Researcher: The target is a TonB family protein from Accumulibacter sp.: MYGGAAAREVDAADSRSGAATPGTAISADDLRQYRVDLAIASRRFKRYPVLARERGWEGRVEVAVTVSAWQPRPQLSLFRSSGHAALDQQAVAMLEQASASTALPAGLKGRDFRLLLPVDFMLDDDR

The starting binder is a nanobody, numbered sequentially along its chain: QVQLQESGGGLVQPGGSLRLSCSASGSSSIFDIMGWYRQALGKQRELVANISKDGNAYYIDSVKGRFTISRDNAKNMVYLQMNSLKPEDTAVYFCNAPQRVSGFYWVFLDYWGQGTQVTVSS

Backbone model:
């Protein structure tokens, strides 16, 4: 099931007021599109770290993309480790590069939210 | 709807202590993580400390050993004990709780308190 069936809005906190009361609802379609755009843009920056390949390390990294009304660019950070620092660092770095070339949709500008993007490192990656 | 309320800020001399508290209401589940950010005049808001529902705490280097974050899951409270305060700790301190959106395992909404002023000066 792709995003069309889940085009409901999500509530957003109004960051300027400091209160948890949502201001204007954020479009679920905008969130999905931004997440997809980041994932697509990140592909060209993905590299399997040499050390990790030599050691046979695999895993999933979850990267947080934090959008805040007070910051000019989204911030990328580790949300959940793969268990291997080399994989974690590459995942964050590739999404940092992707975010620099990915426009924040107009409906998400000035909003506070956090997205998770998974990055999988699998040595048998033709499957 | 999620509401966060801070208390415990004030004016204190260098070397003094303050304890910040934050209550969260309007959520039927425990937040995965809660934390404190601060914003000094003319600067961007920065993380100070956060703590997972399992009690794992993280601190920025400038506060390690001086600040202690804790939480009470049953009361949906988070606390920041600030000891050995320095003038550079002067800021508005904000409570933060990212809430997972129902039906969207990959999006969180950040909720913020109104902020409580901490001023460290002689």
């Amino acid at each position: 099931m792709y995003g069309g069936a889940a085009a409901r809005e999500v509530d957003a906190a109004d960051s300027r007021s400091g209160a948890a009361t949502p201001g204007t609802a954020i479009s679920a379609d905008d969130l999905r599109q931004y997440r997809v755009d980041l994932a697509i843009a990140s592909r060209r920056f993905k590299r399997y770290p040499v050390l990790a390949r030599e050691r046979g390390w695999e895993g999933r990294v979850e990267v947080a993309v934090t959008v805040s009304a007070w910051q000019p660019r989204p911030q990328l950070s580790l949300f959940r480790s793969s268990g291997h620092a080399a994989l974690d660092q590459q995942a964050v770095a590739m999404l940092e590069q992707a975010s620099a070339s990915t426009a924040l949709p107009a409906g998400l500008k000035g909003r506070d939210f956090r997205l998770l993007l998974p990055v999988d490192f699998m040595l048998d990656d033709d499957r | 709807q999620v509401q966060l309320q801070e208390s415990g800020g004030g004016l204190v001399q260098p070397g003094g202590s303050l304890r910040l508290s934050c209550s969260a209401s309007g959520s039927s589940s425990i937040f995965d993580i809660m934390g404190w950010y601060r914003q000094a005049l003319g600067k961007q808001r920065e993380l100070v400390a956060n703590i997972s529902k399992d009690g794992n705490a993280y601190y920025i280097d400038s506060v390690k050993g001086r600040f202690t974050i804790s939480r009470d899951n049953a009361k949906n409270m988070v606390y920041l004990q600030m000891n050995s305060l320095k003038p550079e700790d002067t800021a508005v301190y904000f409570c933060n709780a990212p809430q997972r959106v129902s039906g969207f395992y990959w999006v969180f909404l950040d909720y913020w308190g109104q902020g409580t002023q901490v001023t460290v000066s002689s």

Modeller: All structures and outcomes here come from computed predictions, not measurements.

Researcher: Does changing the nanobody's isoleucine 33 to threonine make a better binder?

Modeller: Yes, it is predicted to bind better and becomes the working design. Neither side chain at this CDR1 position keeps steady contact with the target. The pose shifts, however, bringing binder Phe108 against target Arg114 and binder Asp110 against target Asp112, so the benefit may be indirect.

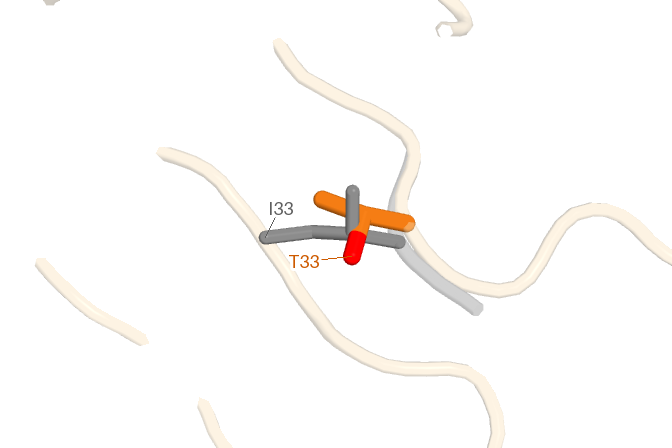
Isoleucine 33 to threonine, old side chain gray and new orange, with no target residues (otherwise blue) near enough to draw. These views use one predicted model apiece and draw its polar contacts as dashes; the discussion ignores those that don't recur across predictions.

Researcher: With asparagine 96 to proline and tyrosine 105 to phenylalanine, both in CDR3, does it bind more or less avidly?

Modeller: Far less avidly, by prediction. Binder Asn96 hydrogen-bonds to target Arg114, while binder Tyr105 only grazes the target. The mutant has no reliable pose, and neither substitution can be blamed separately.

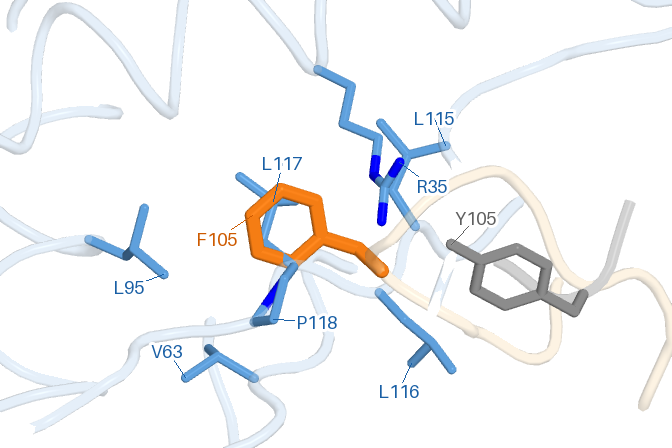
Tyrosine 105 to phenylalanine, overlaid on the earlier pose near target Arg35, Leu115 and Leu116.

Researcher: Good or bad for binding: tryptophan 106 to glutamate?

Modeller: Bad, as modelled. This CDR3 tryptophan rests against target Leu31, Arg32, Arg35 and Leu115, and shares a backbone hydrogen bond with target Leu116. The mutant cannot be placed confidently. Glutamate might seem suited to the arginines, but probably cannot replace the broad ring's packing.

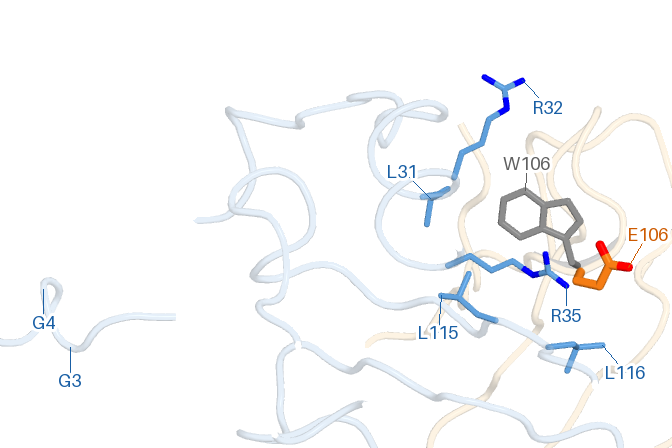
Tryptophan 106 to glutamate, with target Leu31, Arg32, Arg35 and Leu115.

Researcher: Is the mutant with phenylalanine 108 to aspartate a better binder?

Modeller: No, it is predicted to be far poorer. Phe108, in CDR3, lies against target Phe79, Arg114 and Leu116, pairing its backbone with that arginine's. No dependable pose emerges with aspartate, which plausibly offers too little nonpolar surface for this patch.

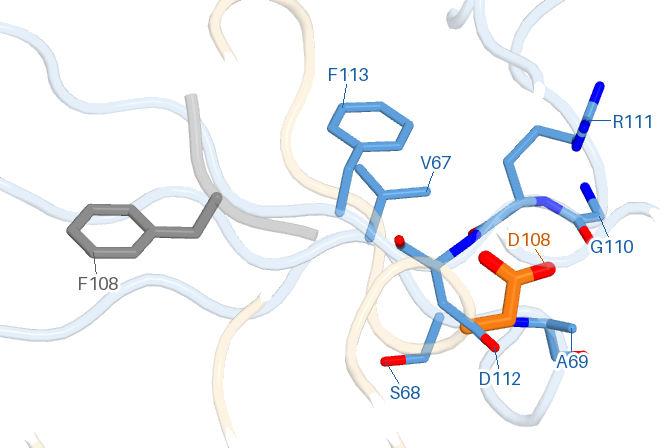
Phenylalanine 108 to aspartate, overlaid on the earlier pose, with target Val67, Asp112 and Phe113.

Researcher: Does aspartate 110 to tryptophan make binding tighter or weaker?

Modeller: Much weaker, in the prediction. Asp110, also in CDR3, touches target Asp112 and forms a salt bridge with target Arg114. Tryptophan removes the charge and may be too bulky, though the mutant's pose is too uncertain to tell.

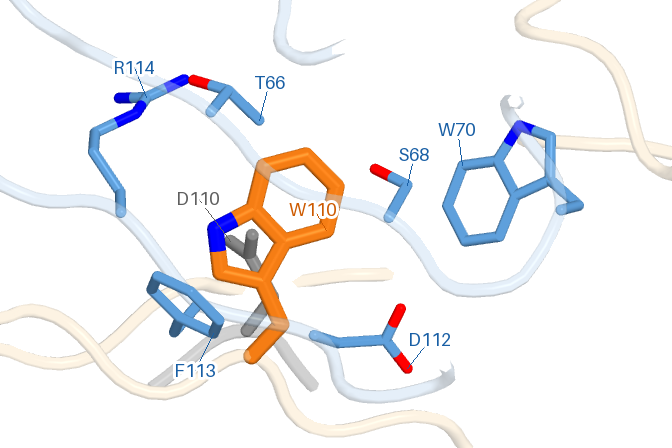
Aspartate 110 to tryptophan, with target Trp70, Asp112, Phe113 and Arg114.

Researcher: Is asparagine 96 to tyrosine good or bad?

Modeller: Bad for predicted binding. Tyrosine still hydrogen-bonds to target Arg114, but the nanobody shifts and its Pro98 loses its packing against that arginine. The larger side chain may disturb the loop's fit.

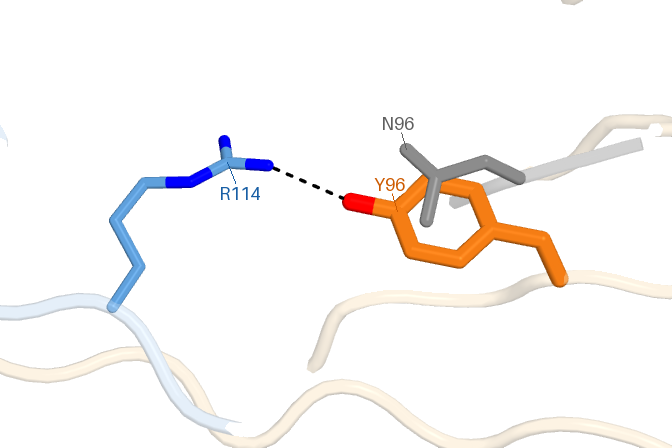
Asparagine 96 to tyrosine, with target Arg114.

Researcher: Does tryptophan 106 to aspartate improve on the working design?

Modeller: No, it is expected to bind more poorly. No trustworthy pose replaces the tryptophan's contacts with the target's Leu31 helix and Leu115 strand. As with glutamate, a small acid seems a poor substitute for a ring spanning both.

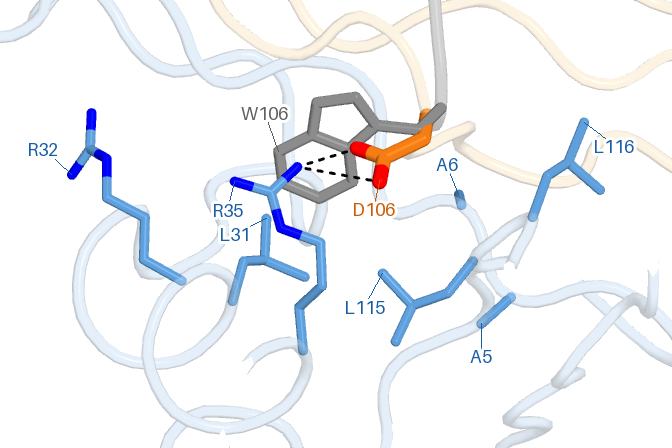
Tryptophan 106 to aspartate, with target Leu31, Arg32, Arg35 and Leu115.

Researcher: With aspartate 110 to leucine, does it bind more or less avidly?

Modeller: More avidly, as computed, and this substitution is kept. The salt bridge to target Arg114 goes, as does binder Pro98's packing there. In the shifted pose, leucine nestles against target Asp112, Phe113 and Arg114 and gains a backbone hydrogen bond with Asp112. A moderately sized nonpolar group may fit better than one acid beside another.

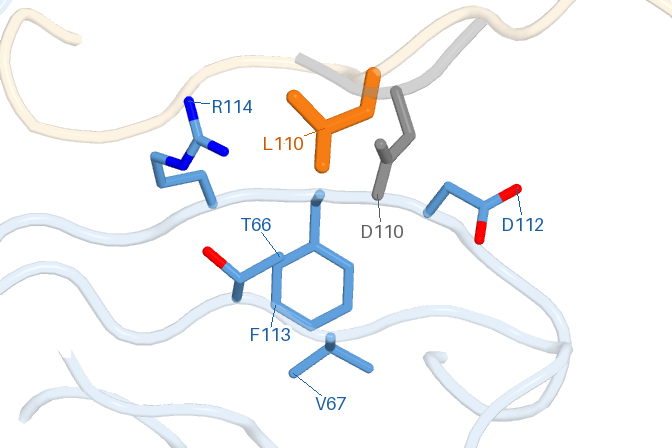
Aspartate 110 to leucine, with target Asp112, Phe113 and Arg114.

Researcher: Good or bad: valine 107 to methionine, in CDR3?

Modeller: Neither, by prediction, so valine stays. Valine touches target Leu31 and Leu115; methionine touches Leu31 and Ala28. Meanwhile, binder Trp106 trades packing on target Leu31 for Leu116, and binder Phe104 leaves target Ala28. The gains and losses may cancel.

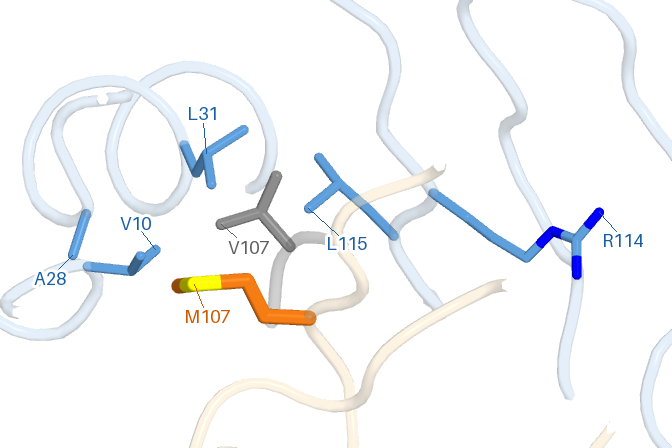
Valine 107 to methionine, with target Ala28, Leu31 and Leu115.

Researcher: Do proline 98 to tryptophan and phenylalanine 108 to glutamate together make a better binder?

Modeller: No, a far poorer one in the prediction. In CDR3, Trp98 reaches target Thr66, Phe113 and Arg114, where proline only brushes Arg114. Binder Glu108 keeps the backbone bond and adds a salt bridge to target Arg114, but lacks phenylalanine's packing against Arg114 and Leu116. Binder Leu110 also loses target Phe113 and Arg114. Lost packing may outweigh the gains, though neither substitution is isolated.

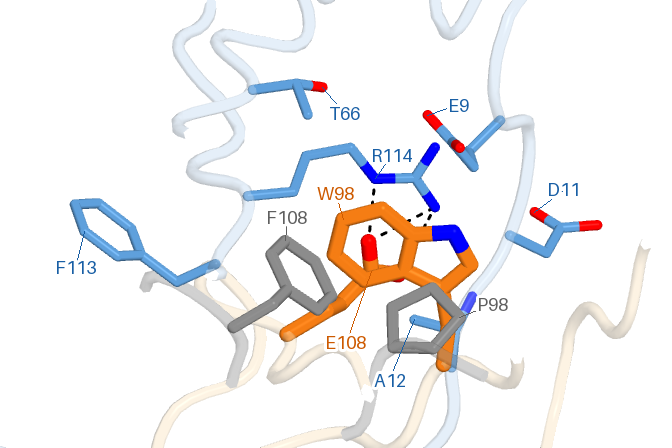
Proline 98 to tryptophan and phenylalanine 108 to glutamate near target Thr66, Phe113 and Arg114, with the old binder overlaid on the new pose.

Researcher: Is binding tighter or weaker with tyrosine 58 to lysine and valine 107 to leucine?

Modeller: Tighter, as modelled, and both join the working design. Position 58, in CDR2, has no lasting target contact either way. Binder Leu107 keeps target Leu31 and exchanges Leu115 for Val10 and Phe113 as the pose adjusts. That nonpolar setting should suit leucine, but the credit belongs to the pair.

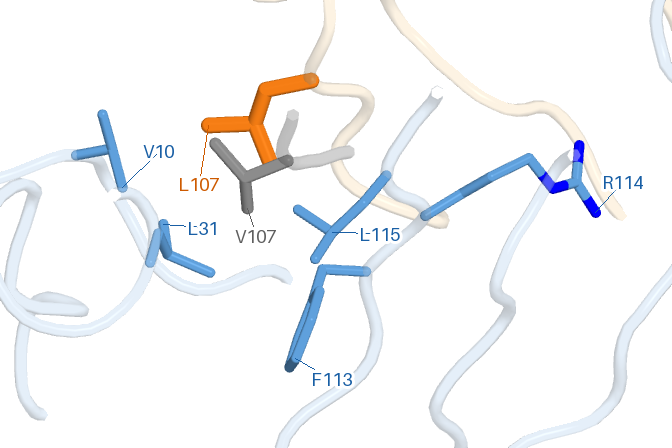
Valine 107 to leucine near target Val10, Leu31 and Phe113, with the old binder overlaid on the new pose.

Researcher: Does leucine 109 to tyrosine help or hurt?

Modeller: Neither; predicted binding is about level, so it is not kept. This CDR3 side chain moves from target Asp11 to Ile26, while binder Phe104 loses target Ala28. The ring finds a different partner without apparent advantage.

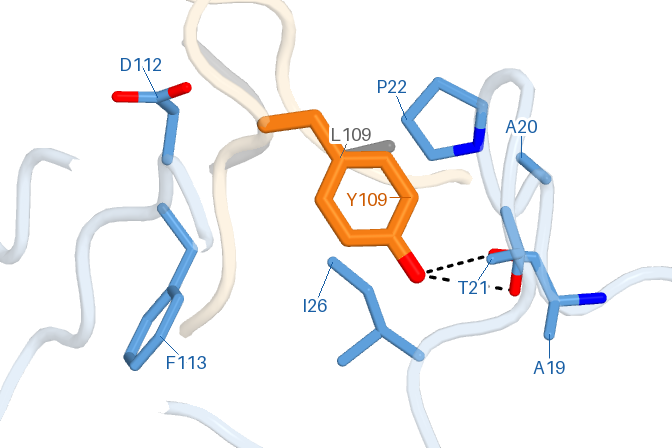
Leucine 109 to tyrosine, with target Ile26, Asp112 and Phe113.

Researcher: Does tyrosine 111 to asparagine give a better binder?

Modeller: No, a poorer one, by prediction. Tyr111, at the end of CDR3, leans on target Ala13, whereas asparagine finds no steady partner, perhaps for lack of reach. Binder Trp106 gains packing against target Leu116, apparently without compensating.

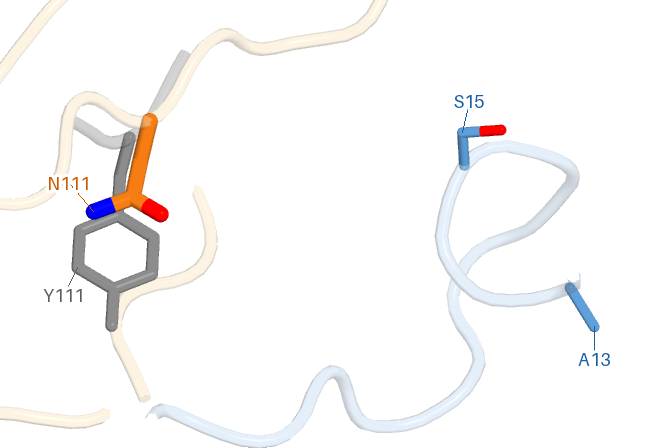
Tyrosine 111 to asparagine, with target Ala13 and Ser15.

Researcher: Does the mutant with leucine 107 to glutamine bind more or less avidly?

Modeller: Far less avidly, as computed. Glutamine retains target Leu31 but loses Val10 and Phe113. Binder Trp106 also loses target Leu31 and Leu115, and binder Phe108 loses target Phe79, although binder Leu109 gains target Ile26. Since valine, methionine and leucine are all tolerated, the polar amide is the likely problem.

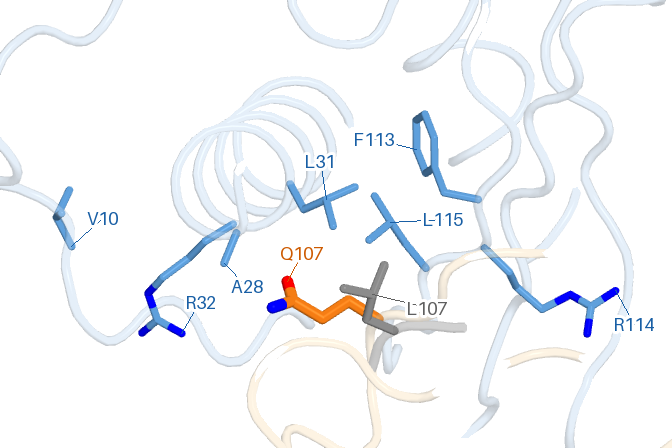
Leucine 107 to glutamine, with target Val10, Leu31 and Phe113.

Researcher: Good or bad for binding: leucine 109 to isoleucine?

Modeller: Good, in the prediction, and it is carried forward. Leucine sits against target Asp11, while isoleucine only skims Asp11, Ile26, Asp112 and Phe113. These contacts do not explain the gain.

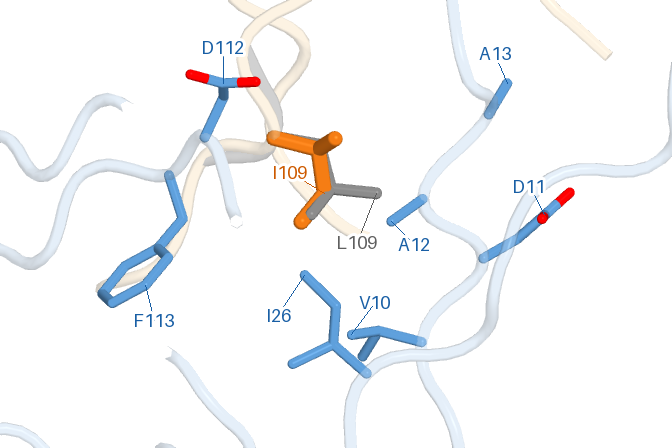
Leucine 109 to isoleucine, with target Asp11, Ile26, Asp112 and Phe113.

Researcher: Does lysine 53 to serine beat the working design?

Modeller: No, they are predicted to be on par, so lysine remains. Neither residue at this CDR2 position holds a contact with the target.

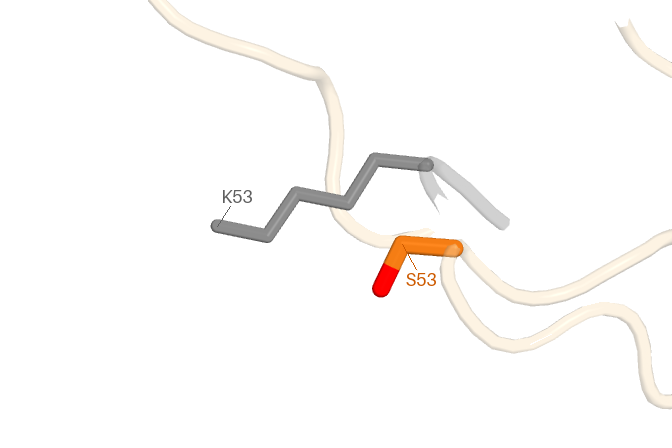
Lysine 53 to serine, with no target residue near enough to draw.

Researcher: Does leucine 110 to tyrosine strengthen or weaken binding?

Modeller: It greatly weakens modelled binding. Tyrosine still touches target Asp112 and Phe113, but loses Arg114 and the backbone bond to Asp112. The binder's framework Trp112 also parts from target Asp112, though binder Ile109 gains target Val10. Together with the tryptophan mutant, this suggests that large rings fit poorly here.

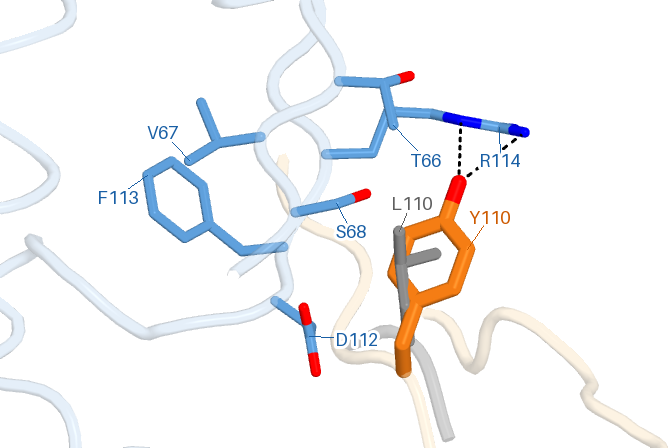
Leucine 110 to tyrosine, with target Asp112, Phe113 and Arg114.

Researcher: Is proline 98 to valine good or bad?

Modeller: Good for predicted binding, and it is kept. Both residues merely brush target Arg114, but the pose shifts and binder Ile109 meets target Thr24. Removing proline's backbone constraint may let the loop settle differently.

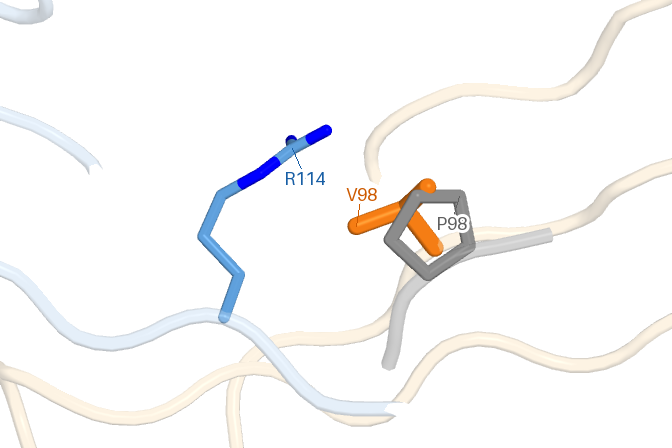
Proline 98 to valine near target Arg114, with the old binder overlaid on the new pose.

Researcher: Which design is best overall?

Modeller: The one carrying Thr33, Lys58, Val98, Leu107, Ile109 and Leu110. It is predicted to bind far better than the starting nanobody, with a confidently modelled interface.

Its sequence is: QVQLQESGGGLVQPGGSLRLSCSASGSSSIFDTMGWYRQALGKQRELVANISKDGNAKYIDSVKGRFTISRDNAKNMVYLQMNSLKPEDTAVYFCNAVQRVSGFYWLFILYWGQGTQVTVSS

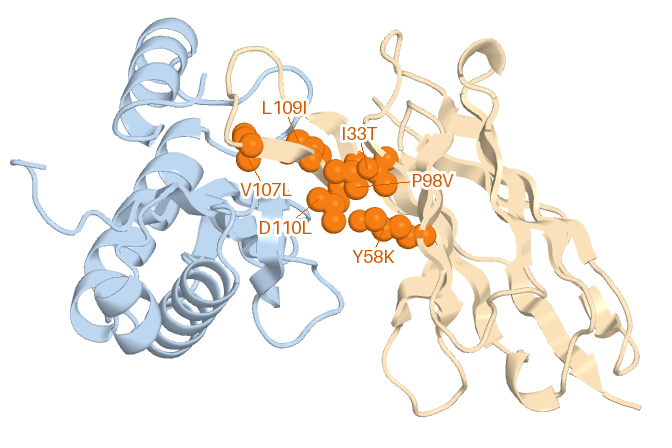
The final complex, target pale blue and binder pale orange, with side chains that differ from the start as orange spheres.

Researcher: What does this target want from a binder?

Modeller: The predictions favor a CDR3 running alongside the target's strand, with backbone hydrogen bonds from binder positions 106, 108 and 110 to target Leu116, Arg114 and Asp112, respectively. Aromatic side chains suit the first two: Trp106 covers target Leu31, Arg32, Arg35 and Leu115, and Phe108 covers target Phe79, Arg114 and Leu116. Medium-sized nonpolar side chains such as leucine suit 107 and 110.

Around this core, the predictions favor isoleucine at binder position 109, valine at 98, and keeping Asn96 and Tyr111. In the final model, binder Phe104 and Tyr105 add packing against target helices, while framework Arg45 and Trp112 meet target Trp70.

They disfavor acids at 106 or 108 despite the nearby target arginines, glutamine at 107, and bulky aromatics at 110. Well-fitted nonpolar packing and backbone pairing appear to matter more here than matching charges.